Q: The target is a Roadblock/LAMTOR2 domain-containing protein from Candidatus Bathyarchaeota.

Target sequence: MGPEFSTGSAPFQDRQLHAAIAELENAVIALFWEGREPRLGTLTVTLPDRSSSPLLGDRDRQLGLILGAHIAAITGRMALVSTNLPLSIGEGAGKVLLGLVREIISCDGED

Starting minibinder: SEKLLKEFKSLIKKLAKKYPKEAKELEKYYEKVKKAGKINENEASAVLESLFMAADDEDNDEEFREHMFDVGDDLAELILKSN

All structures and binding effects here are computed estimates, untested by experiment.

In binder helix 3, E49 rests against target R50, A69 and A73. Rate E49Q as positive, negative or null for predicted affinity.

A: Null, most likely. Glutamine keeps those contacts and adds hydrogen bonds to the backbone of target L47 and P48, with no evident benefit. The starting design remains the parent sequence, the best so far and the basis of the next mutant.

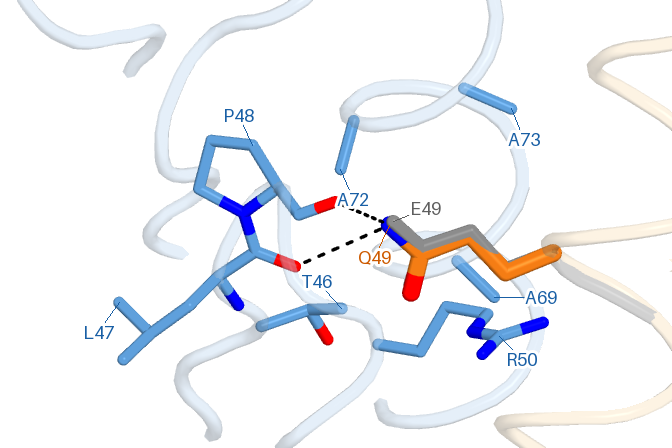
E49Q beside target L47, P48, R50, A69 and A73, with the old side chain gray, the new one orange and target residues blue. The close-ups each come from a single predicted structure, whose polar contacts are dashed; only those that persist from model to model count as bonds in the text.

Q: Binder E22 forms a salt bridge with target R50, D56 touches target I74, and D73 pairs with target R102 while touching K95 and L98. How would you categorise E22K+D56A+D73N?

A: Strongly affinity-reducing, by prediction, with no reliable bound arrangement. Losing two salt bridges and putting lysine near target R50 could explain it, though no substitution can be blamed individually.

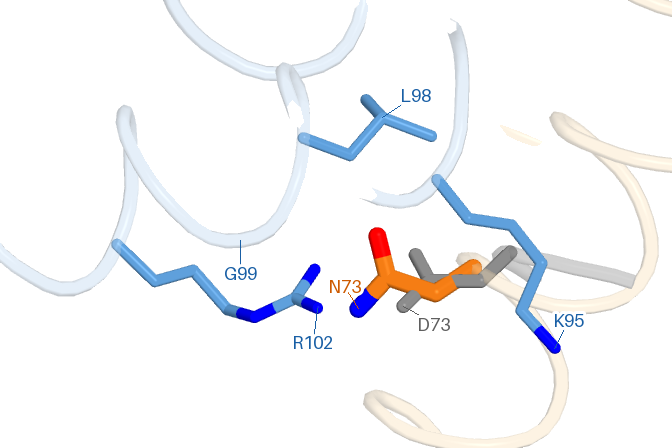
D73N overlaid on the parent's pose, near target K95, L98 and R102.

Q: Binder E41 contacts target R61 and L65, S45 hydrogen-bonds to target S52, F69 meets target H70 and R102, and A76 touches target I66. Does E41Y+S45A+F69Y+A76E improve predicted recognition?

A: No, recognition is predicted to worsen greatly, and the binder's placement becomes uncertain. One possible cause among the four is the charged glutamate crowding the nonpolar target I66.

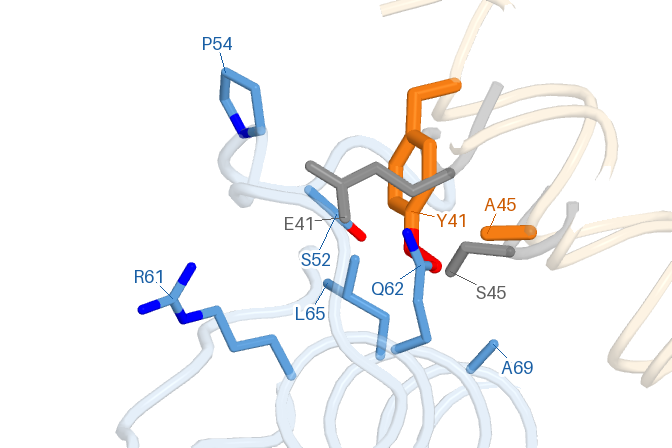
E41Y and S45A with target S52, R61, Q62 and L65.

Q: F52, in binder helix 3, lies against target H70 and L98. Tell me what F52D does to affinity.

A: It lowers predicted affinity sharply. The binder sits differently, with D52 hydrogen-bonding to target S52 and pairing with target R61. A small, charged side chain probably cannot replace the ring on the original surface.

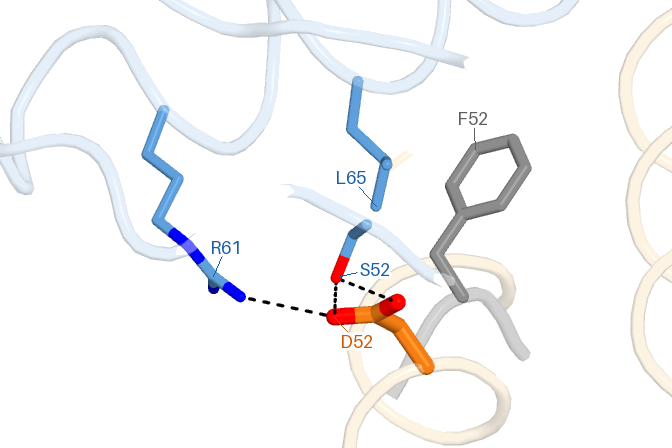
F52D near target S52, R61 and L65, with the old binder overlaid on the new pose.

Q: Returning to binder E49, beside target R50, A69 and A73, is the E49K mutant a stronger or weaker binder than the parent sequence?

A: Weaker, as modelled. Lysine hydrogen-bonds to the backbone of target L47 and P48 but no longer rests on R50, whose positive charge may repel it.

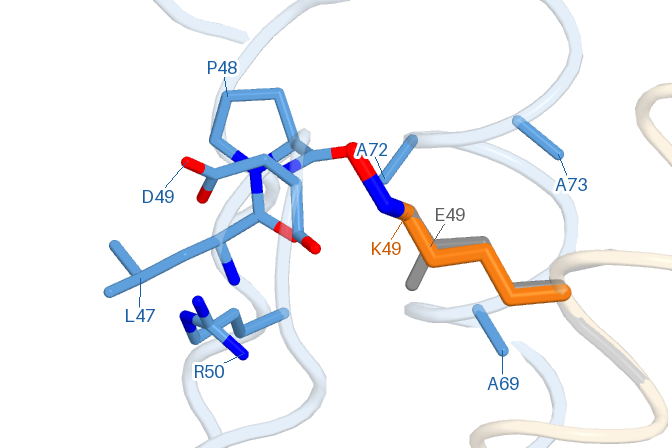
E49K among target L47, P48, R50, A69, A72 and A73.

Q: Binder E41 contacts target R61 and L65, F52 meets target H70 and L98, and the terminal N83 hydrogen-bonds to target Q62. Classify E41Q+F52N+N83Y: enhancing, neutral or detrimental?

A: Very detrimental in the prediction, which gives no dependable complex. Given F52D, losing the ring is a plausible cause, although the other substitutions may contribute.

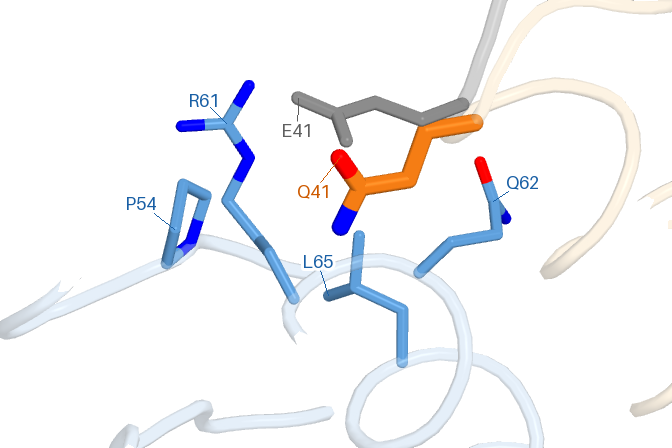
E41Q superimposed on the parent's pose, near target R61, Q62 and L65.

Q: In binder helix 4, D73 pairs with target R102, A76 touches target I66, and E77 hydrogen-bonds to the backbone of target G92, G94 and K95. With binder E49, by target R50, also changing, how do you rate E49S+D73Q+A76L+E77W?

A: Strongly negative, most likely, and no convincing binding mode emerges. Tryptophan cannot accept backbone hydrogen bonds as a carboxylate does, and glutamine cannot form a salt bridge, so helix 4 may lose its polar anchors.

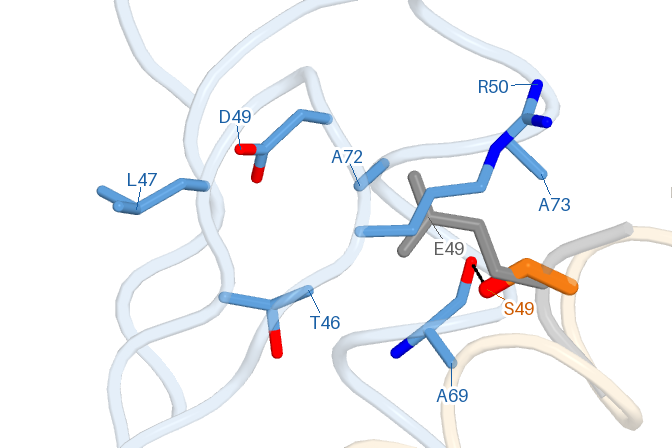
E49S with target L47, R50, A69 and A73.

Q: Categorise E49R, again replacing the binder glutamate that touches target R50, A69 and A73.

A: Affinity-reducing, by prediction. Arginine reaches the backbone of target L47 and P48, as glutamine and lysine do. Since only the two basic residues fare worse, positive charge beside target R50 is the likely problem.

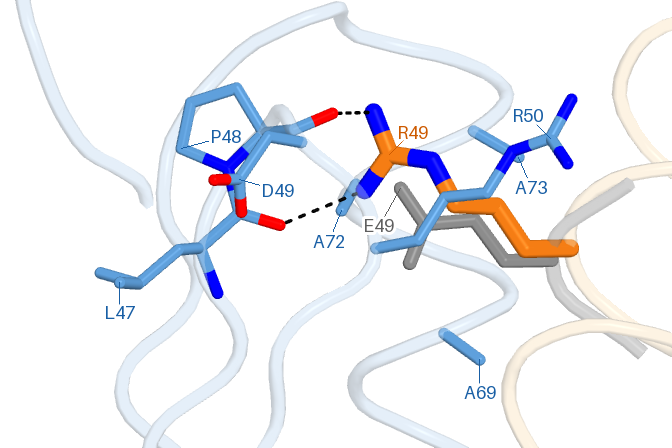
E49R beside target L47, P48, R50 and A73.

Q: Binder A46 grazes target R50, S50 hydrogen-bonds to that arginine, and D74 pairs with target K95. Does A46W+S50D+D74W confer improved recognition?

A: No, modelled recognition worsens. W46 leans on target R50 and bonds to its backbone, and D50 forms a salt bridge with it. However, W74 finds no lasting partner and binder E49 leaves target A73, losses that may outweigh the gains.

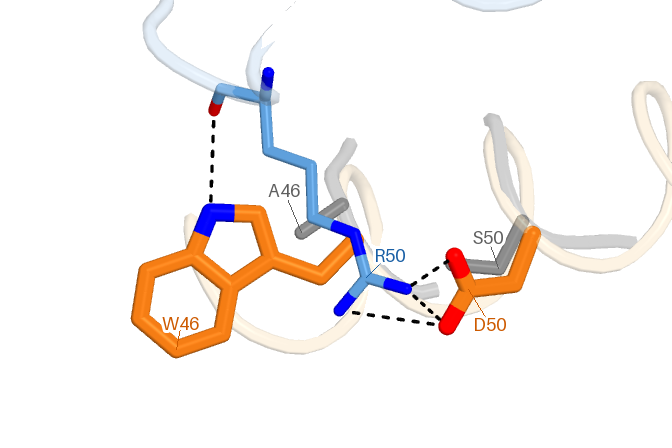
A46W and S50D around target R50.

Q: L80, in binder helix 4, nestles among target Q62, L63 and I66. What does L80F do to affinity?

A: It is expected to lower it greatly, leaving no trustworthy placement. Both residues are hydrophobic, so shape probably matters: a rigid ring may not fit where leucine does.

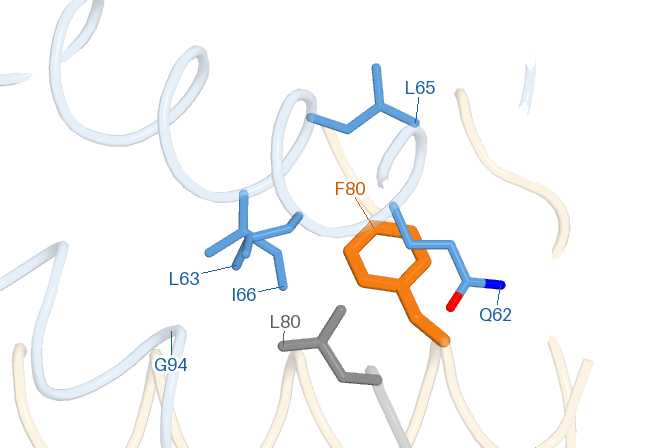
L80F with target Q62, L63 and I66.

Q: Binder N83 hydrogen-bonds to target Q62. Is the N83Q mutant stronger or weaker than the parent sequence?

A: Neither, they are predicted to be about on par. Glutamine touches target Q62 without the hydrogen bond, suggesting that bond matters little. The parent sequence is still the starting design.

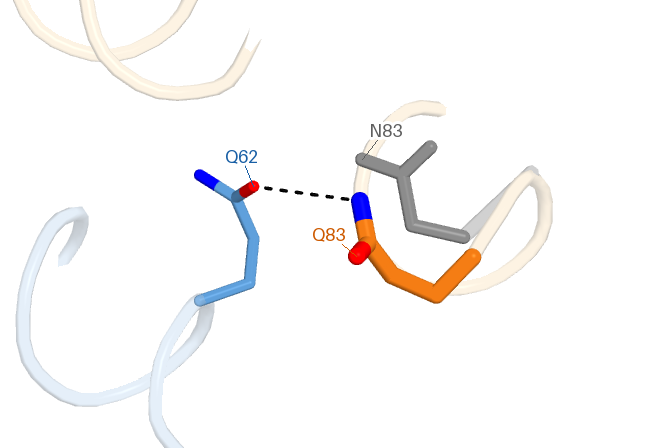
N83Q next to target Q62.

Q: Binder A44 brushes target Q62, S45 hydrogen-bonds to target S52, and F69 lies on target H70 and R102. Classify the effect of A44G+S45P+F69Y.

A: Enhancing, by prediction, and this becomes the parent sequence. G44 makes no stable contact, P45 rests on target L65, and Y69 keeps the ring's partners. Binder E25 gains a salt bridge to target R50, I79 reaches target I66, and M53 leaves target A73. Binder E41 trades target R61 and L65 for a backbone hydrogen bond to Q62. Glycine and proline may reseat the start of helix 3, but the credit belongs to the set.

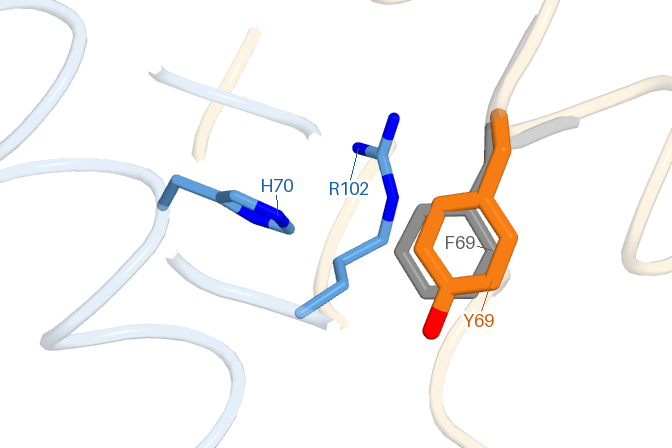
F69Y with target H70 and R102.

Q: Binder E41 now bonds to target Q62 through its own backbone. Rate E41P for affinity.

A: Null, most likely, so it is not carried forward. Proline preserves that bond, which suggests the glutamate side chain is dispensable here.

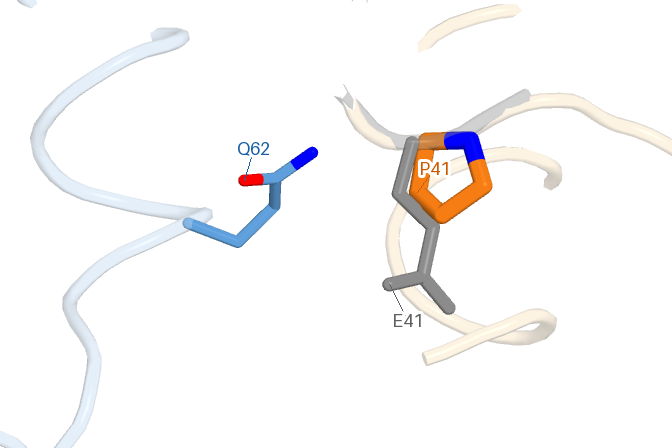
E41P beside target Q62.

Q: Binder P45 sits on target L65, while L48 and A76 both meet target I66. Categorise P45V+L48I+A76G.

A: Markedly affinity-reducing, as modelled. I48 still meets target I66, but V45 and G76 only skim the surface. Binder M53 regains target A73, while E22, E41 and F52 lose target R50, Q62 and L98, respectively. A looser fit along the target helix is a reasonable inference.

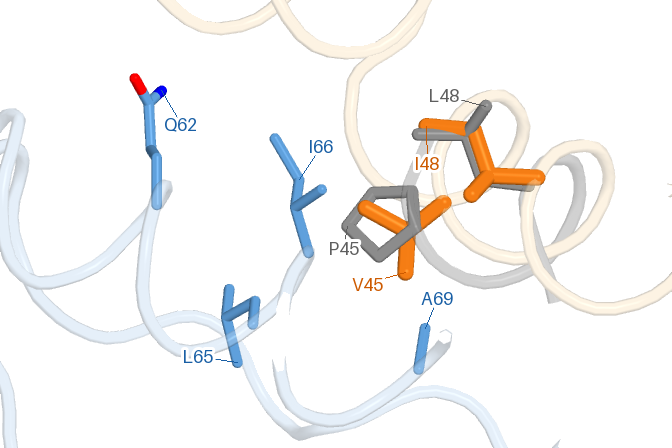
P45V and L48I facing target Q62, L65, I66 and A69.

Q: Binder E49 lies by target R50, D73 pairs with target R102, E77 holds the backbone around target G94, and I79 touches target Q62 and I66. Does E49Y+D73E+E77T+I79N improve recognition?

A: No, predicted recognition is far worse. Y49 and N79 add hydrogen bonds to target P48 and Q62, and binder E66 takes over the salt bridge to target R102. But T77 loses the backbone bonds, probably being too short, and binder E22 loses target R50. Either loss could contribute.

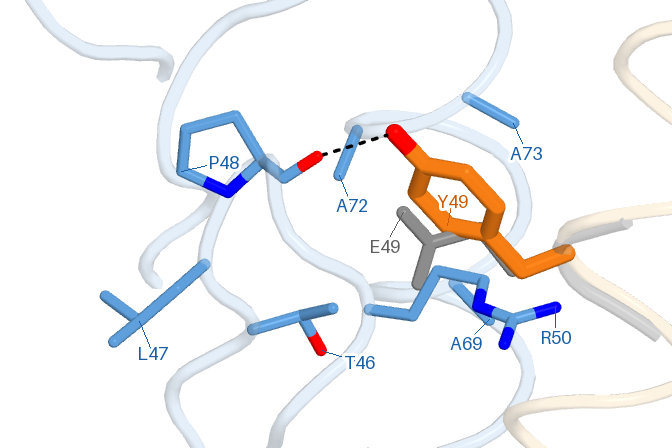
E49Y among target P48, R50, A69, A72 and A73.

Q: Binder E49 still touches target R50, A69 and A73. Tell me what E49Q does to affinity in the current parent sequence.

A: It raises predicted affinity, and this mutant becomes the parent sequence. Q49 keeps the packing and bonds to the backbone of target L47, while binder E22 loses its salt bridge. The same substitution makes no clear difference in the starting design, so context seems to matter, though the contacts do not show why.

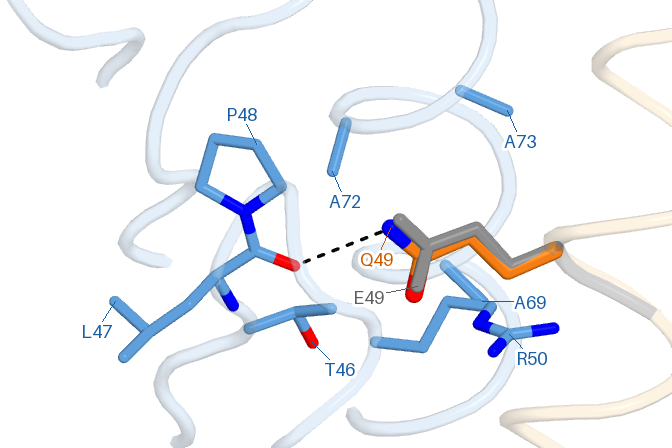
E49Q with target L47, R50, A69 and A73.

Q: Binder L4, in helix 1, and N42 have no consistent target contact now, F52 meets target H70 and L98, and D56 touches target I74. Is L4V+N42Q+F52Y+D56H stronger or weaker than the parent sequence?

A: Stronger, by prediction, and all four are carried forward. Y52 retains the ring's contacts, H56 touches target I74 and bonds to its backbone, and V4 and Q42 remain unengaged. The added bond may help, but no mutant isolates it.

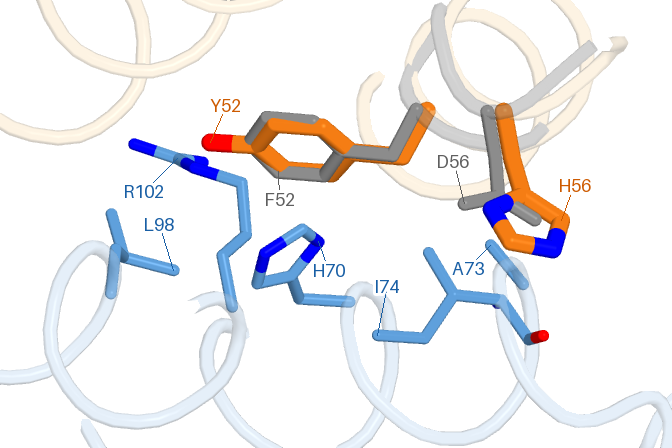
F52Y and D56H near target H70, I74 and L98.

Q: Binder Q49 bonds to the backbone of target L47 and touches R50, A69 and A73. Is Q49V enhancing, neutral or detrimental?

A: Detrimental, as modelled. Valine keeps the packing but cannot make the hydrogen bond, and binder Y52 loses target L98. A new salt bridge from binder K81 to target E91 apparently does not compensate.

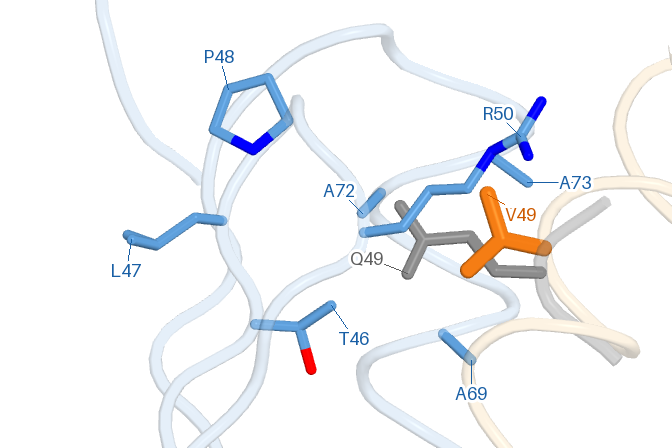
Q49V beside target L47, R50, A69 and A73.

Q: Binder Y52 meets target H70 and L98, E77 holds the backbone around target G94, and I79 and L80 cover target Q62 and I66. Rate Y52A+E77R+I79A+L80D.

A: Strongly negative, most likely, with no credible docking. Removing three large packing side chains while reversing the charge at 77 probably strips away several anchors at once.

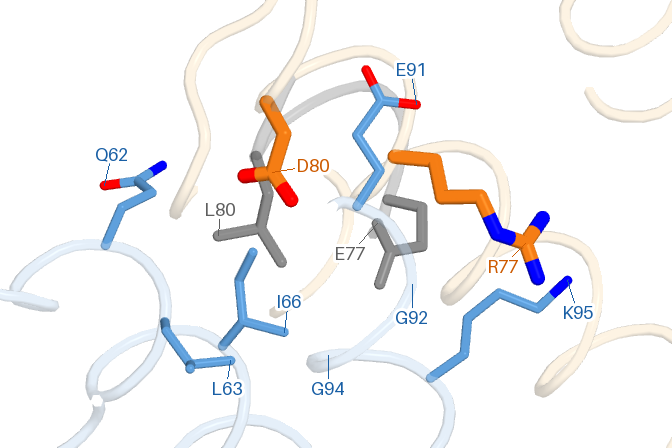
E77R and L80D overlaid on the parent's pose, near target Q62, L63, I66, G92, G94 and K95.

Q: Which design comes out best overall?

A: The one carrying L4V+N42Q+A44G+S45P+E49Q+F52Y+D56H+F69Y. It is predicted to bind far better than the start, with a confidently modelled interface.

Its sequence: SEKVLKEFKSLIKKLAKKYPKEAKELEKYYEKVKKAGKINEQEGPAVLQSLYMAAHDEDNDEEFREHMYDVGDDLAELILKSN

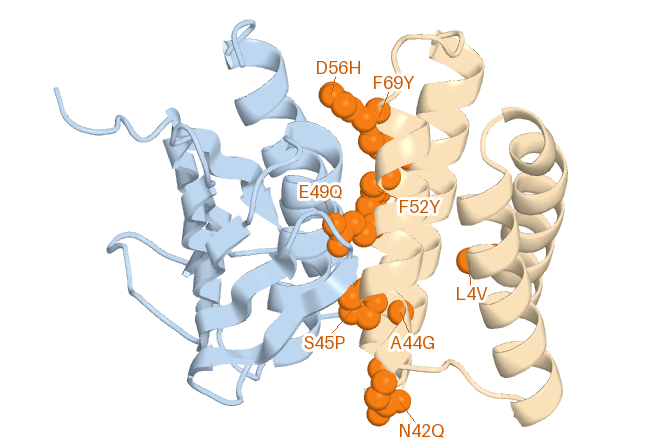
The final complex, with the target pale blue, the binder pale orange and side chains that differ from the start as orange spheres.

Q: What does this target want from a binder?

A: The predictions favor helices 3 and 4 fitted closely around target I66, using binder L48, A76, I79 and L80. They favor an aromatic ring at binder 52 against target H70 and L98, and, in the later background, glutamine at 49, a neutral donor to the target backbone. The favored designs keep binder E77 on the backbone of target G92, G94 and K95, and aspartates at 73 and 74 facing target R102 and K95, although these are only varied in combinations. Binder G44, P45, Y69 and H56 are likewise supported only as members of groups.

The predictions argue against positive charge or valine at binder 49, aspartate at 52, phenylalanine at 80, and combinations that remove the ring at 52 or the acidic anchors of helix 4.